A phenylalanine on a beta strand, with greasy helical surface and several arginines nearby, is the landmark of this site on a DUF4188 domain-containing protein. The binder is a 71-residue miniprotein with one strand and two helices.

Target sequence: MRNSARVEGDFVVFLIGMRINRLRAVRTWVGVIRAMVPMIKELRTDPAHGLLGVENFFNGRTTLMVQYWRSTEHLLAYAHDREASHWPAWKRFYREAFRSEAVGVWHETYSVSEYETVYVNMPPFGLGRAGELVPTRELGDDSARRLKASH

Starting binder: QDDDDDDFYIFSMDDDEDEFLFVSFFFYRLLNLARREIDDGDDDDEDREALRELEELYEELVEELEELLEQ

Predicted complex (target, then binder):
Amino acid sequence: MRNSARVEGDFVVFLIGMRINRLRAVRTWVGVIRAMVPMIKELRTDPAHGLLGVENFFNGRTTLMVQYWRSTEHLLAYAHDREASHWPAWKRFYREAFRSEAVGVWHETYSVSEYETVYVNMPPFGLGRAGELVPTRELGDDSARRLKASH
Amino acid sequence: QDDDDDDFYIFSMDDDEDEFLFVSFFFYRLLNLARREIDDGDDDDEDREALRELEELYEELVEELEELLEQ
């Protein structure tokens, strides 16, 4: 079964990740992960306006979270609201994770106006879960056609 | 390095159970990796304390999530 995602209008993809570089530095990376837990809980239990979906991944000592947002304005408003609520401790801790050789962190933000997707024998996933899943043939049988249709 | 170190896990965070599985499994894997690292090296009091702290965090998170699921 081939399905494709449909999302009305522009959207934003936000990628954020972490890697534990030194497993023996347990105190350092335990602290980072403890800070991460309430963020994940808050995203799920009190969803921000404009959050379309979230996917979480890990591989041994590495994590990745993919977030789909309505717009950069919604993403920034969420970040500002969290800074107002948790700023002193969270920001200081996040900066220490940046400076620590034991833990690496990163993020990437993309404003998307064109997209195409194909999901074969997949459950709802990624943009297909954040938006609507439809049979691929409804949007076009090739990627160029689907990219054009996404405008 | 074990082949288990390269296992890749994908978790949807749709409800409390998904969050529980993600956090619990991630911490469980990290705990096991850290234990193996320490077992291969010198026995260090600092490392043992940190692992105890990790185990306490894991148990705390499990208890918190179970409480949420029962509500």
């Amino acid at each position: 079964m081939r399905n494709s995602a449909r999302v009305e209008g522009d959207f934003v993809v936000f990628l954020i990740g972490m890697r534990i570089n030194r497993l023996r530095a347990v105190r350092t990376w335990v602290g980072v992960i403890r800070a991460m837990v309430p963020m994940i809980k808050e995203l799920r239990t009190d969803p921000a306006h404009g959050l379309l979906g979230v996917e979480n991944f890990f591989n041994g000592r590495t994590t990745l979270m993919v977030q789909y947002w309505r717009s950069t304005e919604h993403l920034l408003a969420y970040a500002h609201d969290r800074e107002a609520s948790h700023w002193p401790a969270w920001k200081r801790f996040y900066r220490e994770a940046f400076r620590s050789e034991a833990v690496g962190v990163w993020h990437e933000t993309y404003s998307v106006s064109e997209y195409e997707t194909v999901y074969v024998n997949m459950p709802p996933f990624g943009l297909g879960r954040a938006g609507e899943l439809v049979p691929t043939r409804e949007l076009g049988d090739d990627s160029a056609r689907r990219l054009k249709a996404s405008h | 390095q074990d082949d288990d170190d390269d296992d890749f896990y994908i978790f949807s965070m749709d409800d409390d159970e998904d969050e529980f599985l993600f956090v619990s499994f991630f911490f469980y894997r990290l705990l096991n990796l850290a234990r193996r690292e320490i077992d291969d090296g010198d026995d260090d009091d600092e490392d043992r304390e940190a692992l105890r702290e990790l185990e306490e965090l894991y148990e705390e998170l499990v208890e918190e999530l179970e409480e949420l699921l029962e509500q």

All structures here are modelled, and all binding effects are predicted from those models rather than measured. Each mutant is made from the template, the best binder so far.

Is binding impaired by F11L, on the binder's strand, where F11 has no reliably modelled partner? No, predicted binding is about the same. Neither version finds a dependable position on the target, so the template stays.

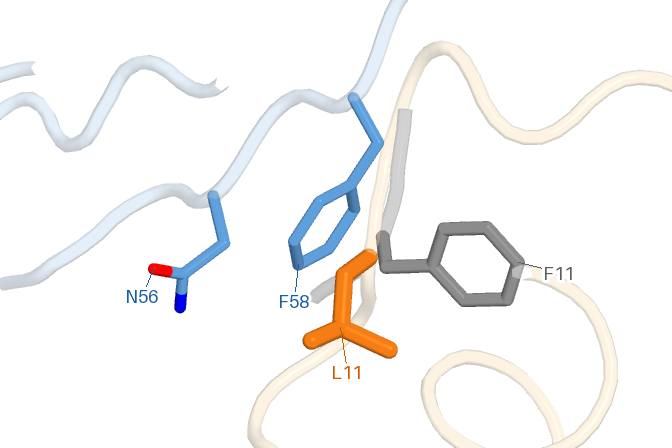
F11L with target N56 and F58, showing the old side chain in gray, the new in orange and target residues in blue. Dashes in these pictures mark polar contacts in a single prediction; the discussion ignores those that don't recur across predictions.

Is D7L, which replaces a loop aspartate with no established contacts, a gain, a loss or a wash? A predicted wash. The binder's placement remains uncertain, and the mutation is dropped.

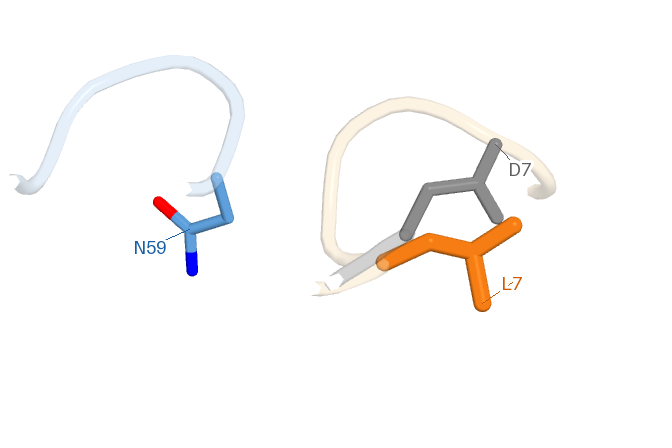
D7L with target N59.

What would you expect from Y9H, at another strand position without a clear partner? Expect roughly unchanged binding. There is still no trustworthy interface to interpret, and tyrosine stays.

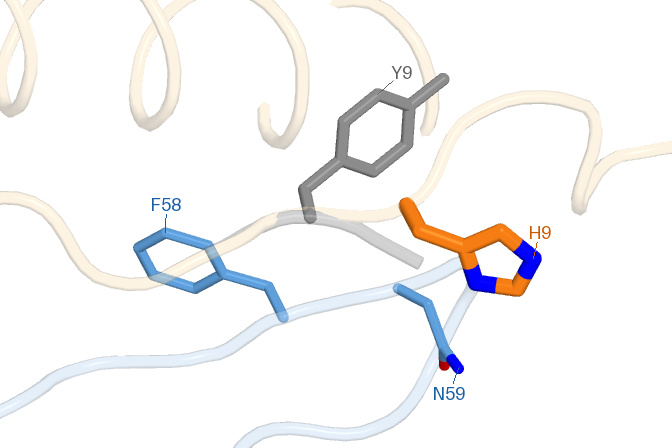
Y9H with target F58 and N59.

Would you expect I10Y, replacing the equally unplaced isoleucine next door, to help the binder engage? Yes, it is predicted to help, and it becomes the template. The tyrosine lies against target E55, F57 and F125 and hydrogen-bonds to E55 and R129. A ring with a polar tip probably anchors the strand by suiting both the aromatic and the charged parts of this patch.

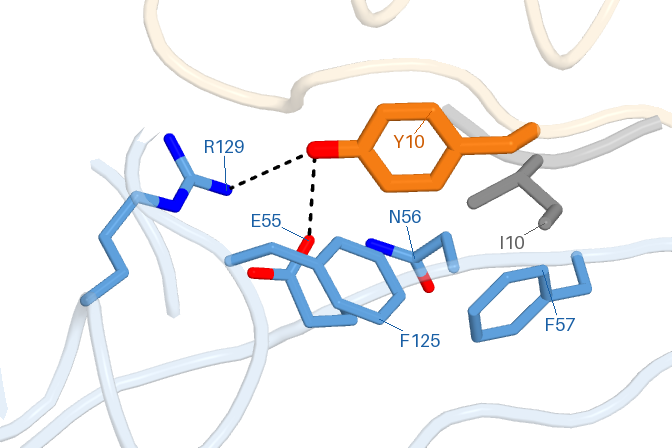
I10Y with target E55, F57, F125 and R129.

In the binder's first helix, A34 touches target L23, so how does A34L change binding? It boosts predicted binding greatly and is kept. Leucine reaches target R24 as well as L23, plausibly burying more nonpolar surface. Binder L33 and E37 lose target L23, however, and binder E19 loses target K41, so contacts alone do not explain the size of the gain.

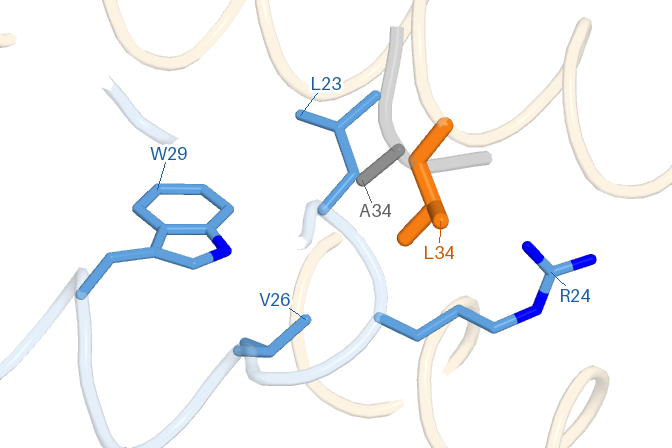
A34L with target L23, R24, V26 and W29.

First-helix F26 nestles among target I33, F58, R61 and T63, while second-helix E53 forms a salt bridge with target R27. Would binding be better or worse after F26L+E53K? Worse, the prediction says, and both are dropped. Leucine retains only target I33 and F58, while lysine gives up the bridge and just grazes target V26. Either loss could be responsible.

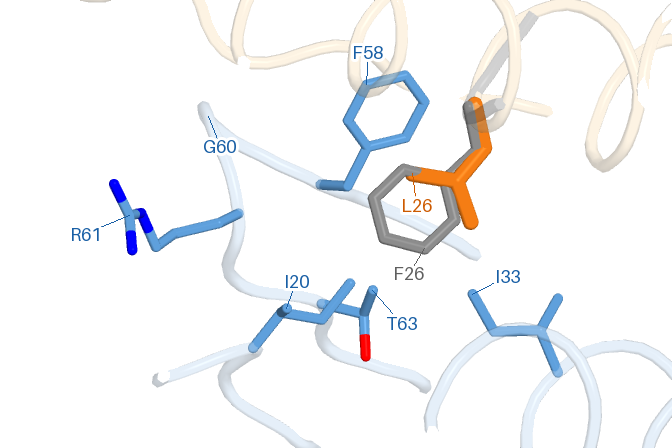
F26L with target I33, F58, R61 and T63.

Loop residue F8 only brushes target F58 and N59, and second-helix A50 only brushes target R24 and V26. Is binding impaired by F8W+A50L? Not at all; predicted binding is enhanced, and both join the template. Tryptophan rests on target F57, F58 and N59, and leucine on target R24 and V26. Larger side chains seem to close loose gaps, though their contributions cannot be separated.

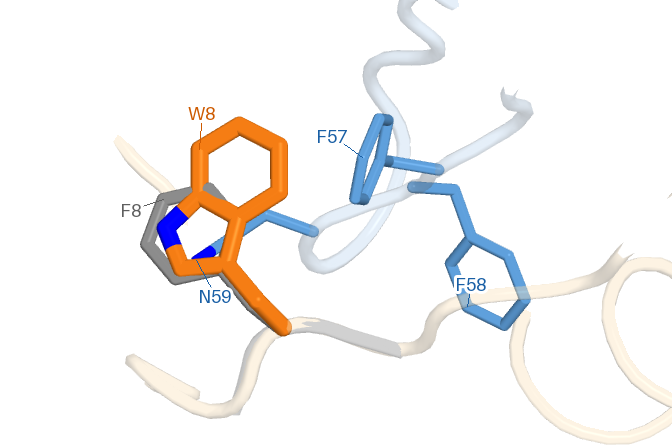
F8W with target F57, F58 and N59.

Loop residue D14 pairs with the charge of target R129, and first-helix V23 contacts target V37. Is D14Y+V23I a gain, a loss or a wash? A predicted loss, so the template stands. Isoleucine keeps the V37 contact, but tyrosine merely skims target R44 and R129, and binder D15 loses a backbone hydrogen bond to R44. The missing salt bridge is a likely cause, though it is not tested alone.

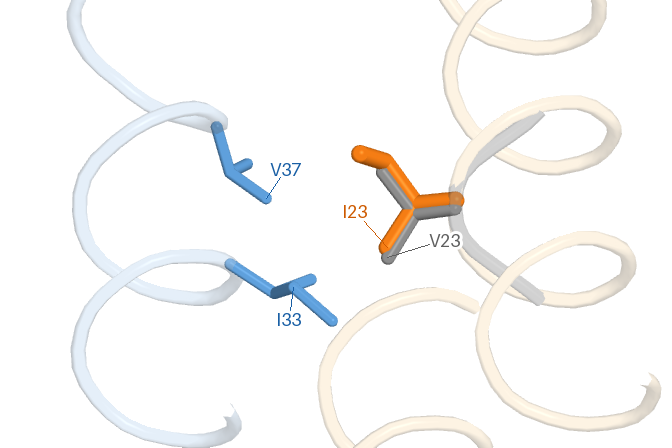
V23I with target I33 and V37.

What would you expect from Y10D, given that binder Y10 hydrogen-bonds to target E55 and leans on target F57 and F125? Expect weaker binding; tyrosine stays. Aspartate keeps the F57 contact but puts a negative charge beside E55, and binder M13, D15 and D16 each lose an interaction. Repulsion and the missing ring probably both matter.

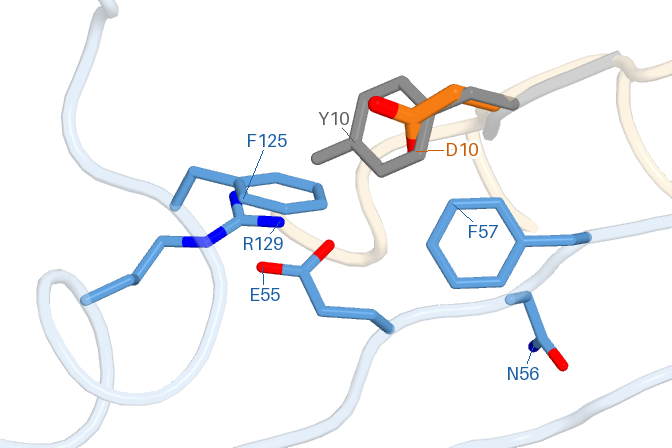
Y10D with target E55, F57, F125 and R129.

Would you expect E64D, shortening a second-helix glutamate that bridges to target R34, to help engagement? No, modelled engagement seems unaffected, and the template is unchanged. Aspartate makes the same salt bridge, suggesting that either length will do.

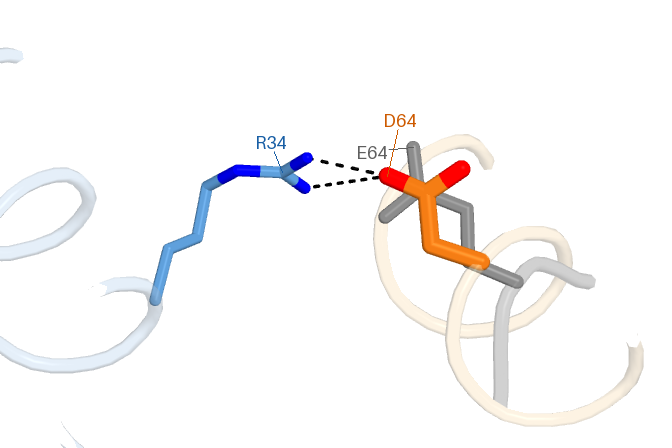
E64D with target R34.

Binder F26 contacts target I33, F58, R61 and T63, and E37, on the same helix, forms a salt bridge with target R24. How does F26L+E37N change binding? It erodes predicted binding severely and is discarded. Leucine loses target R61, and asparagine trades the bridge for contact with target L23. Both mutants carrying F26L suffer, hinting that the ring matters, but each also removes a salt bridge.

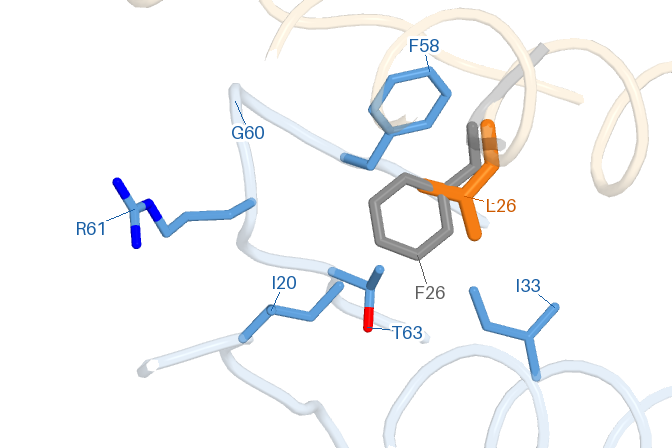
F26L with target I20, I33, F58, R61 and T63.

Would the binder do better or worse after L33A, which trims a first-helix leucine touching target G60? Neither; predicted binding is similar, and leucine stays. Alanine touches target L23 instead, so bulk appears dispensable here.

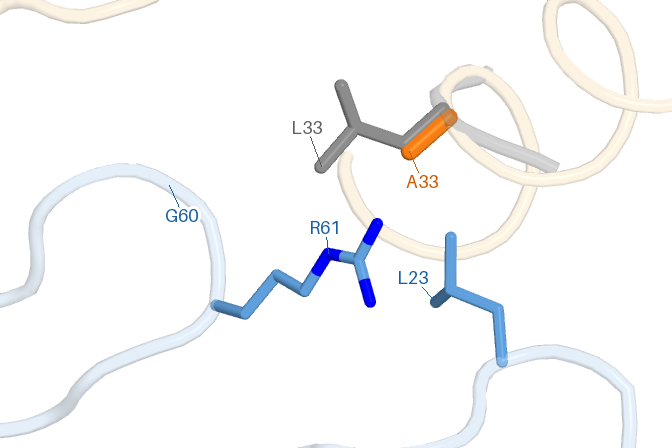
L33A with target L23, G60 and R61.

Is binding impaired by Y9I, now that binder Y9 lies against target F58 and shares a backbone hydrogen bond with it? No, it is predicted to be preserved, and the template stays. Isoleucine keeps both interactions. Strand pairing uses main-chain atoms, which probably explains the tolerance.

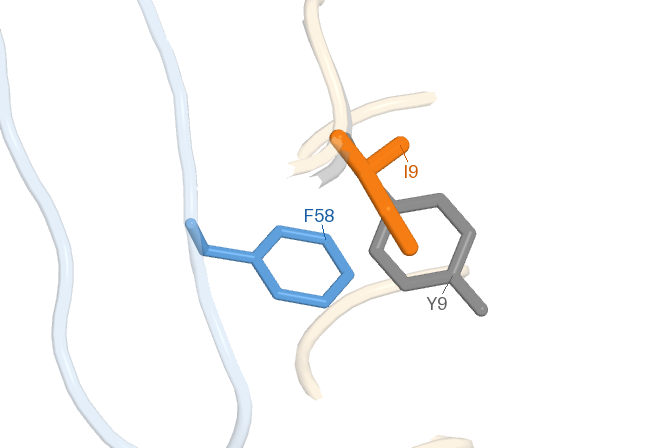
Y9I with target F58.

Is D7E, lengthening a loop residue that now has a backbone hydrogen bond to target N59, a gain, a loss or a wash? A computed wash, and it is not adopted. Glutamate makes only glancing contact with target F58 and N59, suggesting that the bond contributes little.

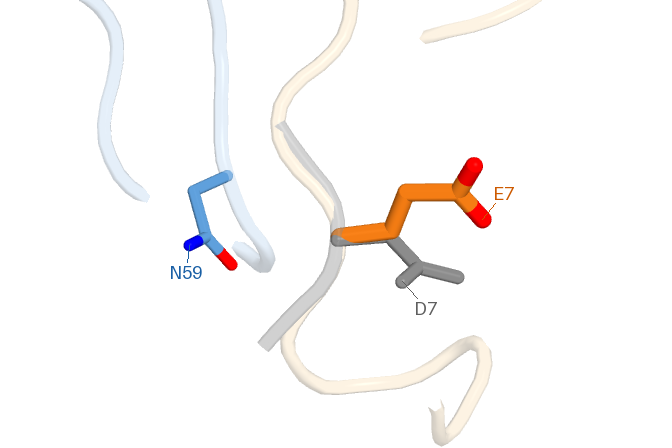
D7E with target N59.

What would you expect from F11Y, with binder F11 now paired backbone to backbone with target N56 and pressed against target F58? Expect weaker binding; phenylalanine stays. The backbone bond survives, but the F58 contact goes, as does that between binder M13 and target V54. The added hydroxyl may fit poorly in this nonpolar spot, a constraint that the earlier leucine mutant, lacking a settled interface, could not probe.

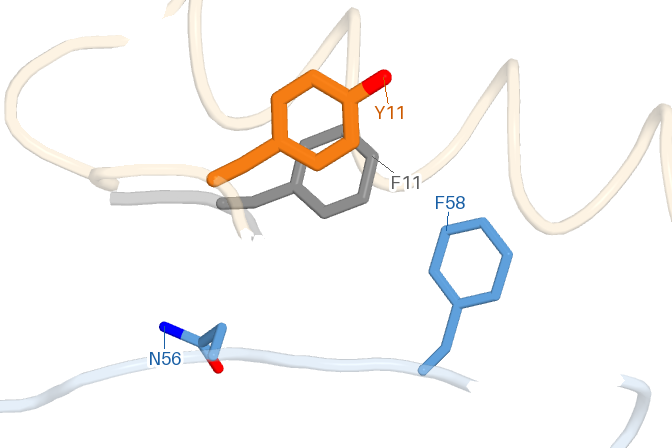
F11Y with target N56 and F58.

Would you expect L54R to help, when this second-helix leucine sits against target V26 and W29? No, it is predicted to hinder engagement and is dropped. Arginine finds no lasting partner, and binder E53 and L57 lose their packing against target R27 and V30. Despite new contacts elsewhere, a long charged side chain seems to loosen the helix from this greasy patch.

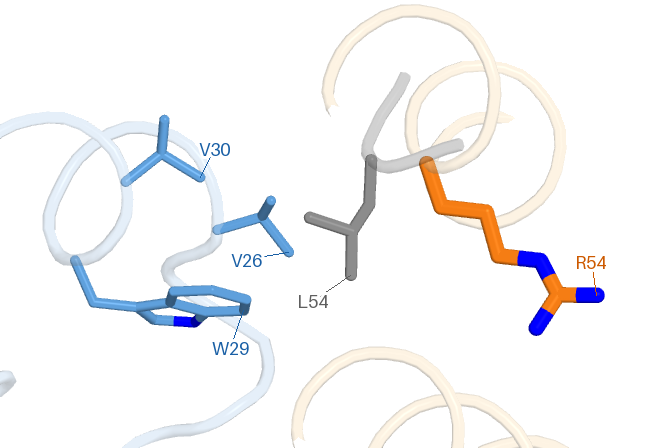
L54R with target V26, W29 and V30.

Farther along that helix, L61 scarcely reaches target R34, so how does L61F change binding? It boosts predicted binding and enters the template. The ring spreads over target I33, R34 and V37, while binder F20 gains target V37 and binder F22 gains target M36 and T63. Filling this gap may seat both helices more snugly.

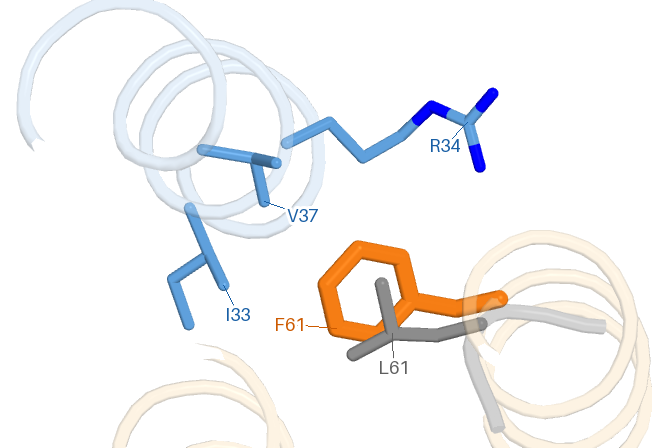
L61F with target I33, R34 and V37.

First-helix L31 lightly touches target W29, and binder L54 covers target V26 and W29. Would binding be better or worse after L31M+L54M? Neither; it is predicted to be similar, and the leucines stay. Each methionine reproduces its predecessor's contacts, consistent with position 54 needing a nonpolar side chain more than an exact shape.

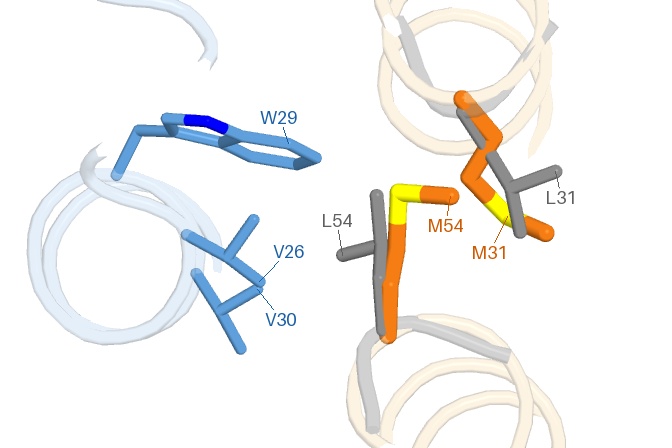
L31M+L54M with target V26, W29 and V30.

The best design overall carries F8W+I10Y+A34L+A50L+L61F. It has a confidently modelled interface and is predicted to bind far better than the start.

Final binder: QDDDDDDWYYFSMDDDEDEFLFVSFFFYRLLNLLRREIDDGDDDDEDRELLRELEELYEEFVEELEELLEQ

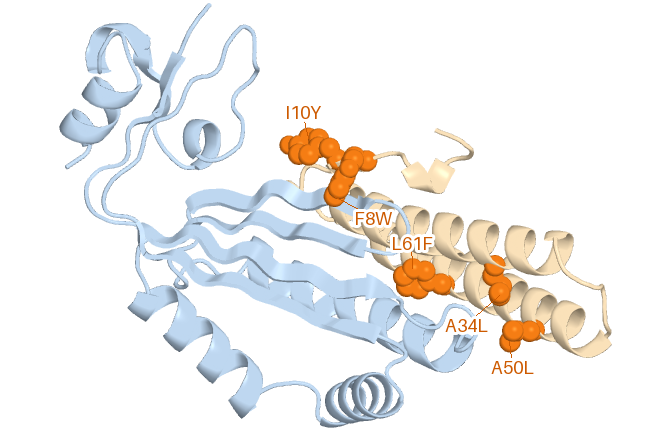
The whole final complex, with the target pale blue, the binder pale orange and side chains that differ from the start as orange spheres.

For this target, the predictions favor a binder strand that pairs through positions 9 and 11 with target F58 and N56. Tyrosine suits position 10, where it meets both aromatic and charged partners, and phenylalanine suits position 11. On the binder's helices, they favor leucine at 34 against target L23, leucine or methionine at 54 against target V26 and W29, and phenylalanine at 61 across target I33, R34 and V37. Tryptophan at 8 and leucine at 50 are favored as a pair.

With less certainty, since the evidence comes from double mutants, they favor keeping binder F26 and the acids at 14, 37 and 53, which face target R129, R24 and R27. Binder positions 7, 9, 33 and 64 tolerate the substitutions tried. The changes to avoid are a negative charge at 10, an added hydroxyl at 11 and arginine at 54.